Biochemist: The target is the transcriptional regulator PerR from Clostridium acetobutylicum: MNDISTIFKEKKLKLTPQRIAVYKYLKSTHEHPSAETIYKAIQSDYPTMSLATVYKALKTLAEVHLIQELNVGEGNFRYDANSSSHPHIQCLSCGKVDDIMGITFDNLNKDVSSHTDYDVISNKLYFYGICKDCKDKA

The starting antibody Fv, numbered sequentially along each chain, is: VH: EVQLVQSGAEVKKPGSSVKVSCKASGGTSGLSSVSWVRQAPGQGLEWMGVIIRVVQIANYAQKFQGRVTITADESTSTAYMELSSLRSEDTAVYYCARKEILRSPREYWGQGTLVTVSS VL: NFMLTQPHSVSESPGKTVTISCTRSSGEIDKYYVQWYQQRPGSAPTTVIYEDDKRPSGVPDRFSGSIDSSSNSASLTISGLKTEDEADYYCQSHDVIKLIFVFGGGTKLTVL

Modelled complex:
């Protein structure tokens, strides 16, 4: 059972309907939605929830590392329920953000450490390209 | 809302270079692009080139390849267009035009910069 | 690598309908988005149509765009012409993969 209550308890989060709704939606999608997209997607099931409440829930979930925030400029964020380090790619034309599937860079930090005096702790891989839809109609 | 303010009008001699600036305020997107478009007196719009801010990749119209350089300075939110080996045919109003993303419906234009090339 | 050809000028009476064509010289027009710009004297251009047939907010619905794949052309149609519509109109198309943008030669609309 994917037990949201257990996950929240481990992170010492209160089980609120708002947090559950937002987290459950993010876990159900492979897209990297904005707060406004999340709000619109859950609004029919939670008609009294405000966009401000969605932002508060997202901030809390990110602070405890249950979700990842992806900064797309000047305080605009996309959200990913996969909080593990993994590569992303963004379309230069439409701004769509996708995961890069089927490839890992497990040795990247180690390989970089052999070329620098630093102890390499982490990386953030972010690619840019043109997505299929934008290639199909340029 | 994005506002674009360009540098002032310039008078140049043939063979020289001009560098026009385009400062943005209010822009939010790293995916933003700035095109440079000129318009000679009584003539149509002519695209010169574009830069995409986040990747710092520029591309130019073939007619201007080798004479034009477009850059963007993230620290000052300013894009630049430099045109070298000026000739009288380069007399025009030069516009910068910004989109927050290439498929954005809204395009912001600077006020235009008149560059006059005369001997 | 391609050109967009527009008629040099068009004219029509107030209240009537005008159509401005934009013919692509090479490649298929329906594989690339077309924009239309309005420019009044002394002003920067403004967008009246984007992505073939969409209007930015604030643009009246009497402005419409269309694509004709058989003639490899785009059209801007302005119905219910007003004297304030007198301006230069440019089509524009781009290739986001090659990062190339091309304007048509422009069409002067006179409202008589």
């Amino acid at each position: 059972m994917n037990d949201i209550s257990t996950i929240f308890k481990e992170k010492k989060l209160k089980l609120t309907p708002q947090r559950i709704a937002v987290y459950k939606y993010l876990k159900s999608t492979h897209e990297h939605p904005s707060a406004e997209t999340i709000y619109k997607a859950i609004q029919s099931d939670y008609p009294t929830m405000s966009l401000a409440t969605v932002y508060k829930a997202l901030k809390t979930l990110a602070e405890v590392h249950l979700i990842q925030e992806l900064n797309v400029g000047e305080g605009n964020f996309r959200y990913d329920a996969n909080s593990s380090s993994h590569p992303h790619i963004q379309c230069l034309s439409c701004g769509k953000v996708d995961d890069i599937m089927g490839i890992t860079f497990d040795n990247l930090n180690k390989d970089v450490s052999s070329h620098t005096d630093y102890d390499v702790i982490s990386n953030k891989l972010y690619f840019y390209g043109i997505c299929k839809d934008c290639k199909d109609k340029a | 809302e994005v506002q674009l303010v360009q540098s002032g009008a310039e008078v140049k001699k043939p063979g020289s270079s001009v560098k026009v600036s385009c400062k943005a305020s209010g822009g939010t997107s790293g995916l933003s692009s700035v095109s440079w478009v000129r318009q000679a007196p009584g003539q149509g719009l002519e695209w010169m080139g574009v830069i995409i801010r986040v990747v710092q990749i520029a591309n130019y119209a073939q007619k201007f390849q080798g004479r034009v350089t477009i850059t963007a300075d993230e620290s000052t939110s300013t894009a630049y267009m430099e045109l070298s080996s000026l000739r009288s045919e380069d007399t025009a109003v030069y516009y910068c035009a910004r989109k927050e993303i290439l498929r954005s419906p809204r395009e912001y234009w600077g006020q235009g910069t008149l560059v006059t090339v005369s001997s | 690598n391609f050109m967009l050809t527009q008629p040099h000028s068009v004219s029509e009476s107030p209240g009537k309908t005008v159509t401005i064509s934009c013919t692509r010289s090479s490649g298929e027009i329906d594989k690339y988005y077309v924009q239309w710009y309005q420019q009044r004297p002394g002003s920067a251009p403004t967008t009246v149509i984007y992505e073939d047939d969409k209007r930015p907010s604030g643009v009246p619905d009497r402005f419409s765009g269309s694509i004709d794949s058989s003639s490899n052309s785009a059209s801007l149609t302005i119905s219910g012409l007003k004297t304030e519509d007198e301006a230069d109109y440019y089509c524009q198309s781009h290739d986001v993969i090659k990062l190339i943008f091309v304007f048509g030669g422009g069409t002067k609309l006179t409202v008589l």

Structural biologist: All structures and binding changes here are computed predictions, unconfirmed by measurement.

Biochemist: The first trial pairs heavy-chain H:Arg103Thr with light-chain L:Tyr33Asp. The arginine shares a backbone hydrogen bond with Ser93 and touches Cys94, while the tyrosine rests against Lys137 (unprefixed residues are PerR's). Is the variant a stronger or weaker binder?

Structural biologist: Far weaker, by prediction, so the start remains our reference. No reliable pose emerges, but shortening either side chain may remove useful packing.

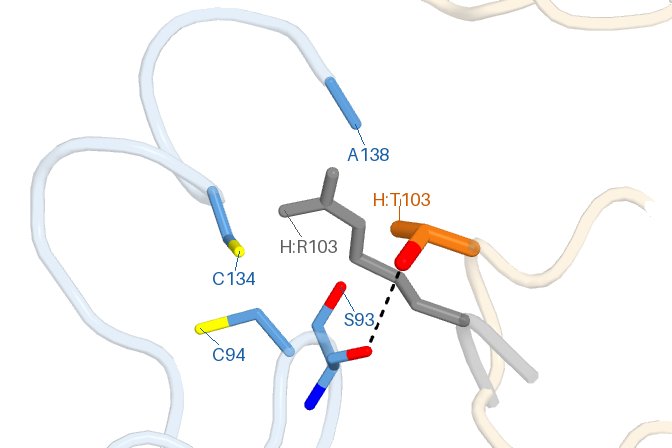
H:Arg103Thr near Ser93 and Cys94, with the old side chain gray, the new orange and target residues blue. Each close-up shows one of several predicted models, with close polar atoms joined by dashes; a bond that most other predictions lack is treated as absent in the text.

Biochemist: Take H:Thr28Glu and H:Val55Ile. The threonine touches Glu74, the valine Leu92 and Tyr128. Is this variant going to bind worse?

Structural biologist: No, about equally in the model, so neither is kept. H:Ile55 retains the valine's partners, while H:Glu28 only grazes Asn76. Elsewhere, H:Arg53 reaches Glu74 and H:Ile101 leaves Ser93, perhaps an even trade.

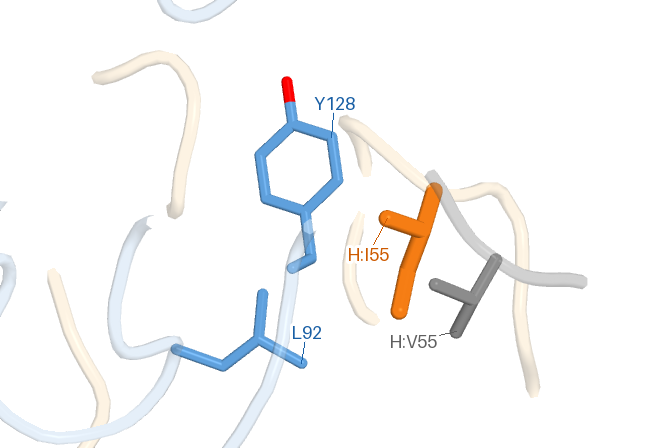
H:Val55Ile beside Leu92 and Tyr128.

Biochemist: H:Leu31 contacts Gln90, Leu92 and Tyr128, and H:Ile101 contacts Ser93 and Cys94. L:Asp30's backbone bonds to Lys137, and L:His94 brushes Ala138. Would H:Leu31Ile, H:Ile101Gly, L:Asp30Glu and L:His94Thr together help or hurt?

Structural biologist: They are predicted to hurt, and are dropped. The pose is uncertain. Glycine might cost packing and loosen its loop, but these swaps can't be separated.

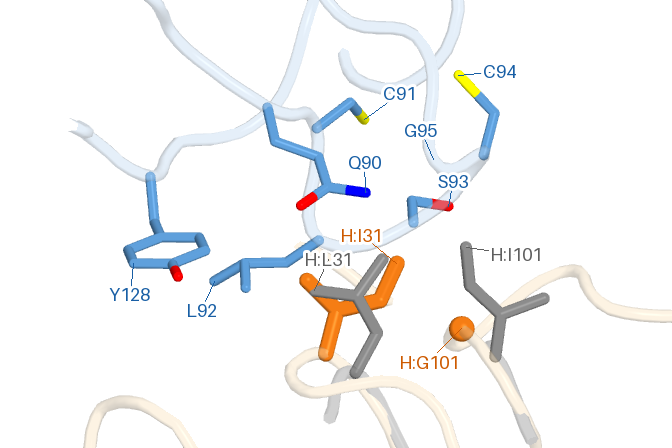
H:Leu31Ile and H:Ile101Gly with Gln90, Leu92, Ser93, Cys94 and Tyr128.

Biochemist: H:Val54 lies against Tyr128. In your view, does H:Val54Ile make the antibody stick better?

Structural biologist: No, predicted binding stays roughly where it was, and the reference stands. Isoleucine meets the same ring, and H:Thr28 gains hydrogen bonding to Asn76, apparently to little effect.

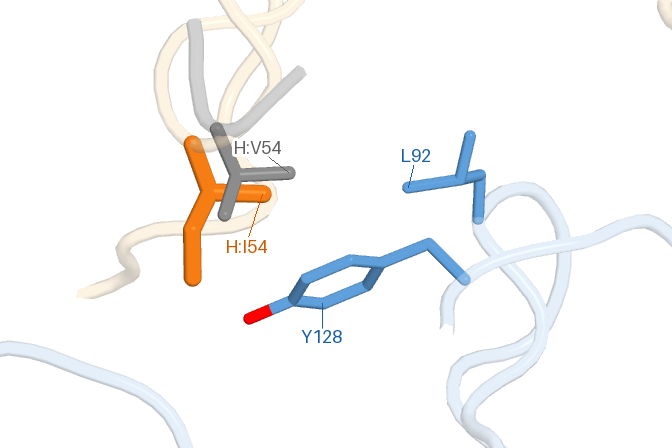
H:Val54Ile beside Leu92 and Tyr128.

Biochemist: How would you classify L:Tyr33Glu with L:Asp95Tyr: enhancing, neutral or detrimental? The tyrosine contacts Lys137, and the aspartate skims Ala138.

Structural biologist: Detrimental to computed affinity, so both are discarded. There is no trustworthy pose. Both acidic replacements of L:Tyr33 accompany losses, hinting that Lys137 prefers a ring to lie against, though neither comes alone.

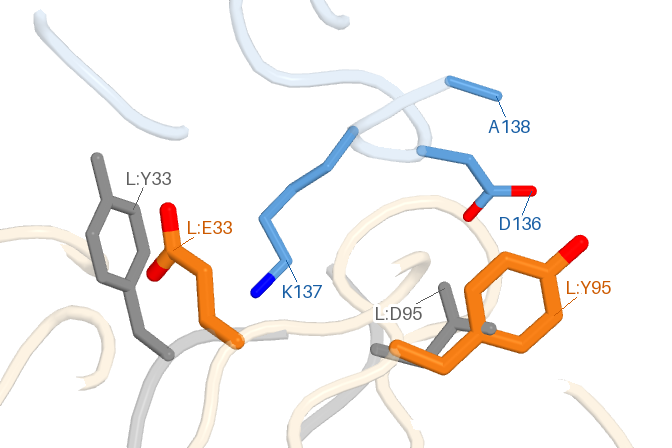
L:Tyr33Glu and L:Asp95Tyr near Asp136, Lys137 and Ala138.

Biochemist: Suppose the reference acquires H:Ile101Tyr, at the Ser93 and Cys94 contact, and L:Asp30Glu, at the backbone bond to Lys137. Which way would binding move?

Structural biologist: Slightly upward, the prediction says, making this the reference. H:Tyr101 covers Cys94 and Gly95, and L:Glu30 preserves the bond. New backbone hydrogen bonds join H:Gly30 to Glu74 and H:Leu102 to Ser93, although H:Leu31 leaves Gln90 and Tyr128. The larger ring may reseat the loops.

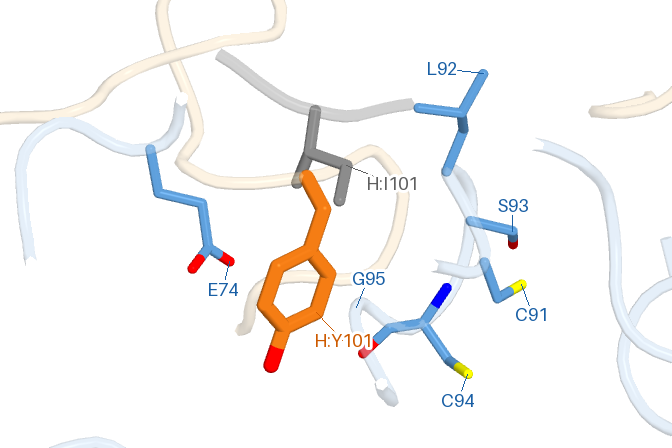
H:Ile101Tyr with Glu74, Ser93, Cys94 and Gly95.

Biochemist: H:Ser33Ala alters a residue with no lasting contact, and L:His94Gly one that brushes Ala138. Together, stronger or weaker?

Structural biologist: Neither; modelled binding is on par with the reference, which stays. Both positions behave as before. The bond from H:Gly30 to Glu74 disappears, suggesting it is dispensable.

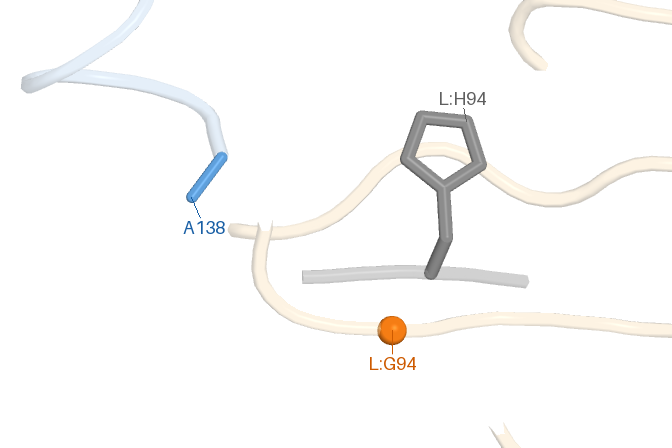
L:His94Gly near Ala138.

Biochemist: H:Leu31 now only grazes Glu74, while H:Val54 touches Gly73 and Tyr128. Will H:Leu31Ile plus H:Val54Ile bind worse?

Structural biologist: No, better by prediction, and this becomes the reference. Both isoleucines reach Leu92, H:Ile54 keeps the valine's contacts, and H:Arg53 bonds to Gly73's backbone. Burying hydrophobic Leu92 is the likely benefit. H:Val54Ile alone is neutral in the starting design, so any contribution from it seems to depend on context.

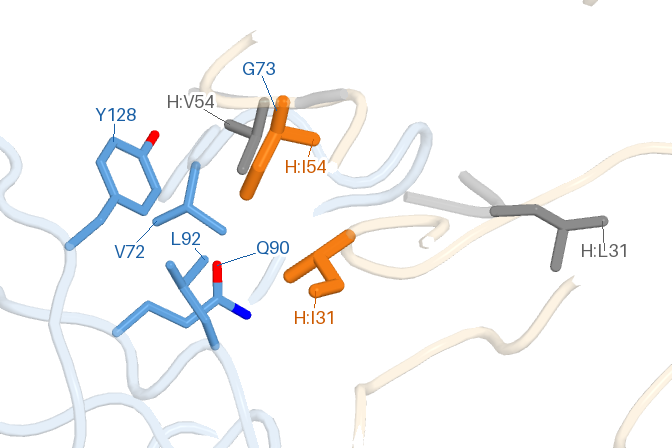
H:Leu31Ile and H:Val54Ile with Gly73, Leu92 and Tyr128.

Biochemist: Would H:Arg53Pro, H:Ile57Leu, L:His94Gly and L:Ile97Val help or hurt? The arginine bonds to Gly73, H:Ile57 has no stable partner, the histidine skims Ala138, and L:Ile97 touches Lys135.

Structural biologist: The model says hurt, so none is kept. The light-chain contacts persist, but neither H:Pro53 nor H:Leu57 engages PerR, and H:Ile31 leaves Leu92. Proline cannot donate a hydrogen bond and may distort the loop.

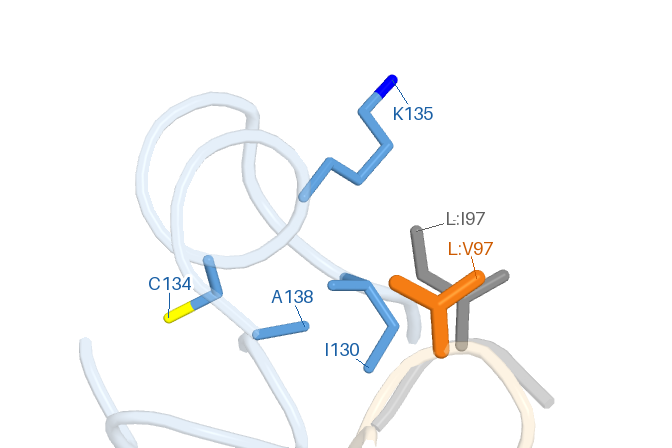
L:Ile97Val with Ile130, Cys134, Lys135 and Ala138.

Biochemist: L:Asp52 forms a salt bridge with Lys137. Does L:Asp52Gln, together with L:His94Gly at the edge of Ala138, improve binding?

Structural biologist: No, predicted binding worsens, and the reference holds. Glutamine only grazes Lys137, glycine still skims Ala138, and H:Ile31 loses Leu92. H:Glu100 also comes near Glu74, so repulsion between acids may contribute.

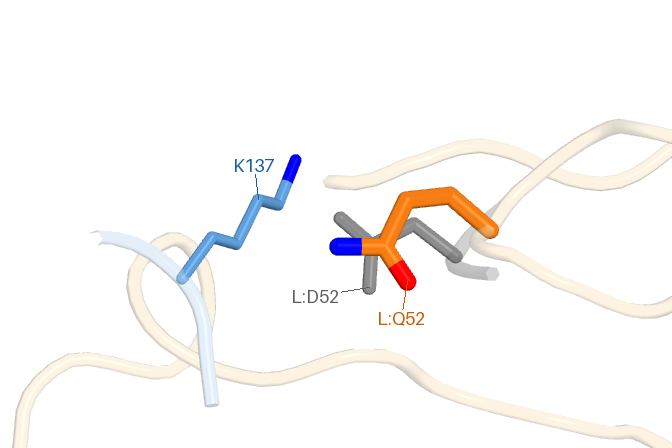
L:Asp52Gln near Lys137.

Biochemist: Classify the combination of H:Gly30Lys, H:Arg103His, L:Tyr32Lys and L:Asp52Tyr. The glycine and arginine have backbone bonds to Glu74 and Ser93 respectively, the arginine also touches Cys134, the tyrosine meets Ala138, and the aspartate pairs with Lys137.

Structural biologist: Detrimental, as computed, so we keep the reference. Both backbone bonds survive, and L:Lys32 reaches Asp133 and Cys134. However, H:His103 loses Cys134, L:Tyr52 finds no partner, and H:Ile54 leaves Leu92. The losses plausibly outweigh the gains.

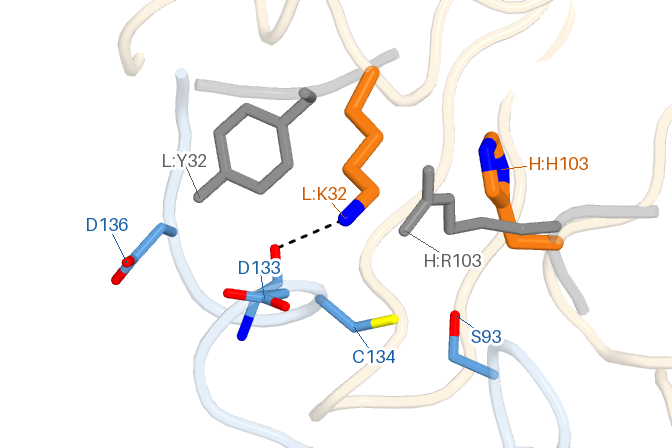
L:Tyr32Lys and H:Arg103His near Ser93, Asp133 and Cys134, with the old binder overlaid on the new pose.

Biochemist: Imagine H:Arg106Leu, L:Asp52Gln, L:His94Gly and L:Ile97Val together. The arginine has no persistent contact; the others meet Lys137, Ala138 (faintly) and Lys135. Where would binding go?

Structural biologist: Upward, by prediction, and all four enter the reference. H:Leu106 stays off the target, L:Gln52 gives up the salt bridge, and the other two keep their contacts. H:Arg103 regains Cys94, but contacts hardly explain the result. Since L:Asp52Gln with L:His94Gly fares worse, H:Arg106Leu, L:Ile97Val or both apparently make the difference.

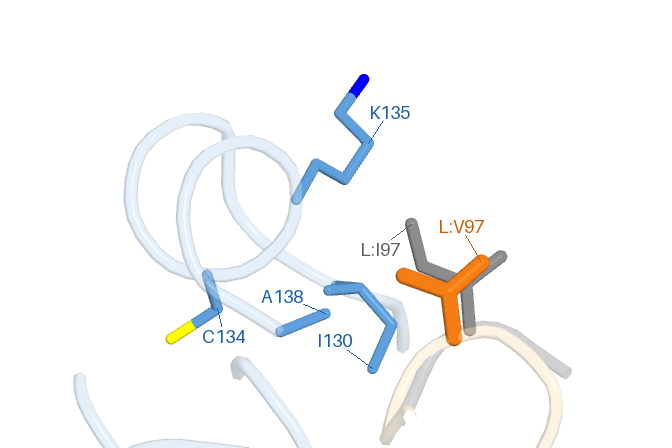
L:Ile97Val near Ile130, Cys134, Lys135 and Ala138.

Biochemist: L:Val96 rests against Ser93 and Ala138, with a backbone bond to the latter. Is L:Val96Ile stronger or weaker?

Structural biologist: Neither, in the model, so valine stays. Isoleucine holds Ala138 but loses Ser93, and its extra bulk seems to offer nothing.

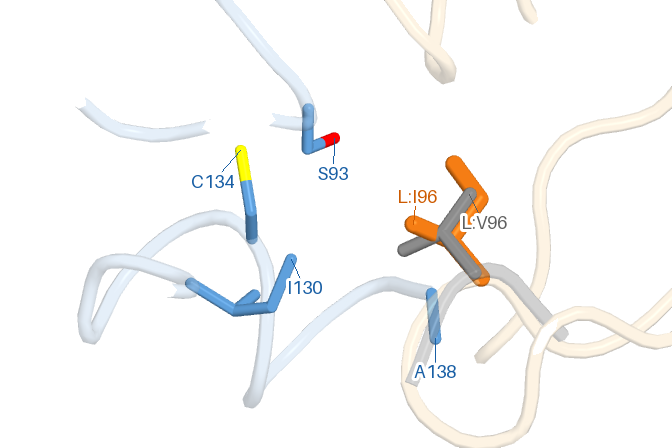
L:Val96Ile with Ser93, Ile130, Cys134 and Ala138.

Biochemist: H:Glu100 has no regular partner on PerR. Would H:Glu100Gln help or hurt?

Structural biologist: It is expected to help slightly, and is kept. Glutamine makes no lasting contact either. Removing the charge may ease repulsion from Glu74.

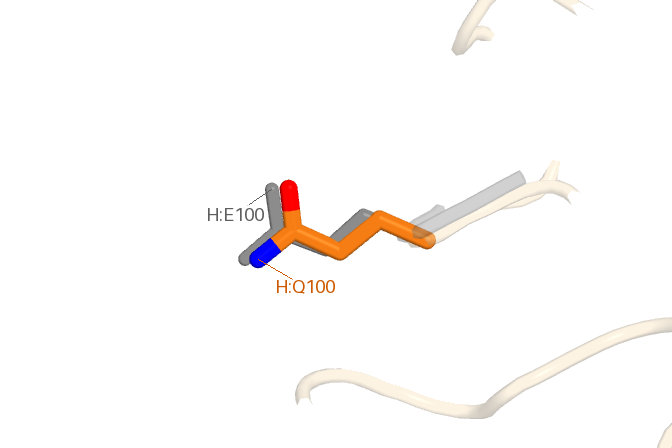
H:Glu100Gln, with no target residue close enough to draw.

Biochemist: Which design comes out best overall?

Structural biologist: The one carrying H:Leu31Ile, H:Val54Ile, H:Glu100Gln, H:Ile101Tyr, H:Arg106Leu, L:Asp30Glu, L:Asp52Gln, L:His94Gly and L:Ile97Val. It is predicted to bind far better than the start, with moderate confidence in its interface: VH: EVQLVQSGAEVKKPGSSVKVSCKASGGTSGISSVSWVRQAPGQGLEWMGVIIRIVQIANYAQKFQGRVTITADESTSTAYMELSSLRSEDTAVYYCARKQYLRSPLEYWGQGTLVTVSS VL: NFMLTQPHSVSESPGKTVTISCTRSSGEIEKYYVQWYQQRPGSAPTTVIYEQDKRPSGVPDRFSGSIDSSSNSASLTISGLKTEDEADYYCQSGDVVKLIFVFGGGTKLTVL

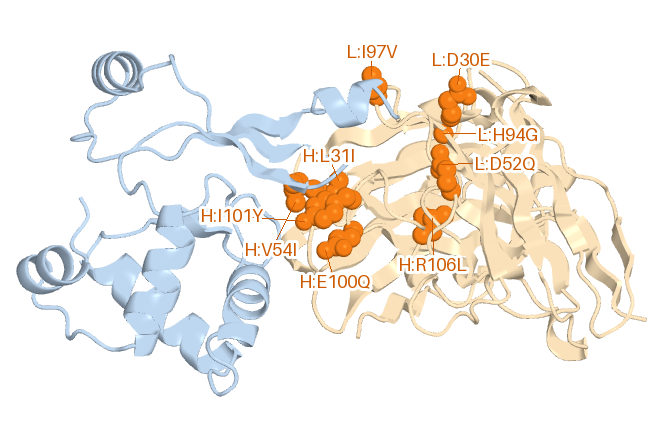
The final complex, with PerR pale blue, the antibody pale orange and changed side chains as orange spheres.

Biochemist: So what does PerR want from a binder?

Structural biologist: The predictions favor branched hydrophobic side chains around Leu92 and Tyr128, supplied by H:Ile31, H:Ile52, H:Ile54 and H:Val55. H:Leu102 and H:Arg103 add packing and backbone hydrogen bonds around Ser93. H:Tyr101 offers a polar aromatic that covers Cys94 and Gly95 and, in the final model, hydrogen-bonds to Glu74 and Arg78. Along Lys135 to Ala138, they favor the rings of L:Tyr32 and L:Tyr33, with compact L:Val96 and L:Val97. The salt bridge to Lys137 is expendable in some combinations, and neutral H:Gln100 is slightly preferred to an acid.

With less certainty, because these swaps come in groups, the predictions argue against acids replacing L:Tyr33, glycine replacing H:Tyr101, proline replacing H:Arg53 and shorter side chains replacing H:Arg103.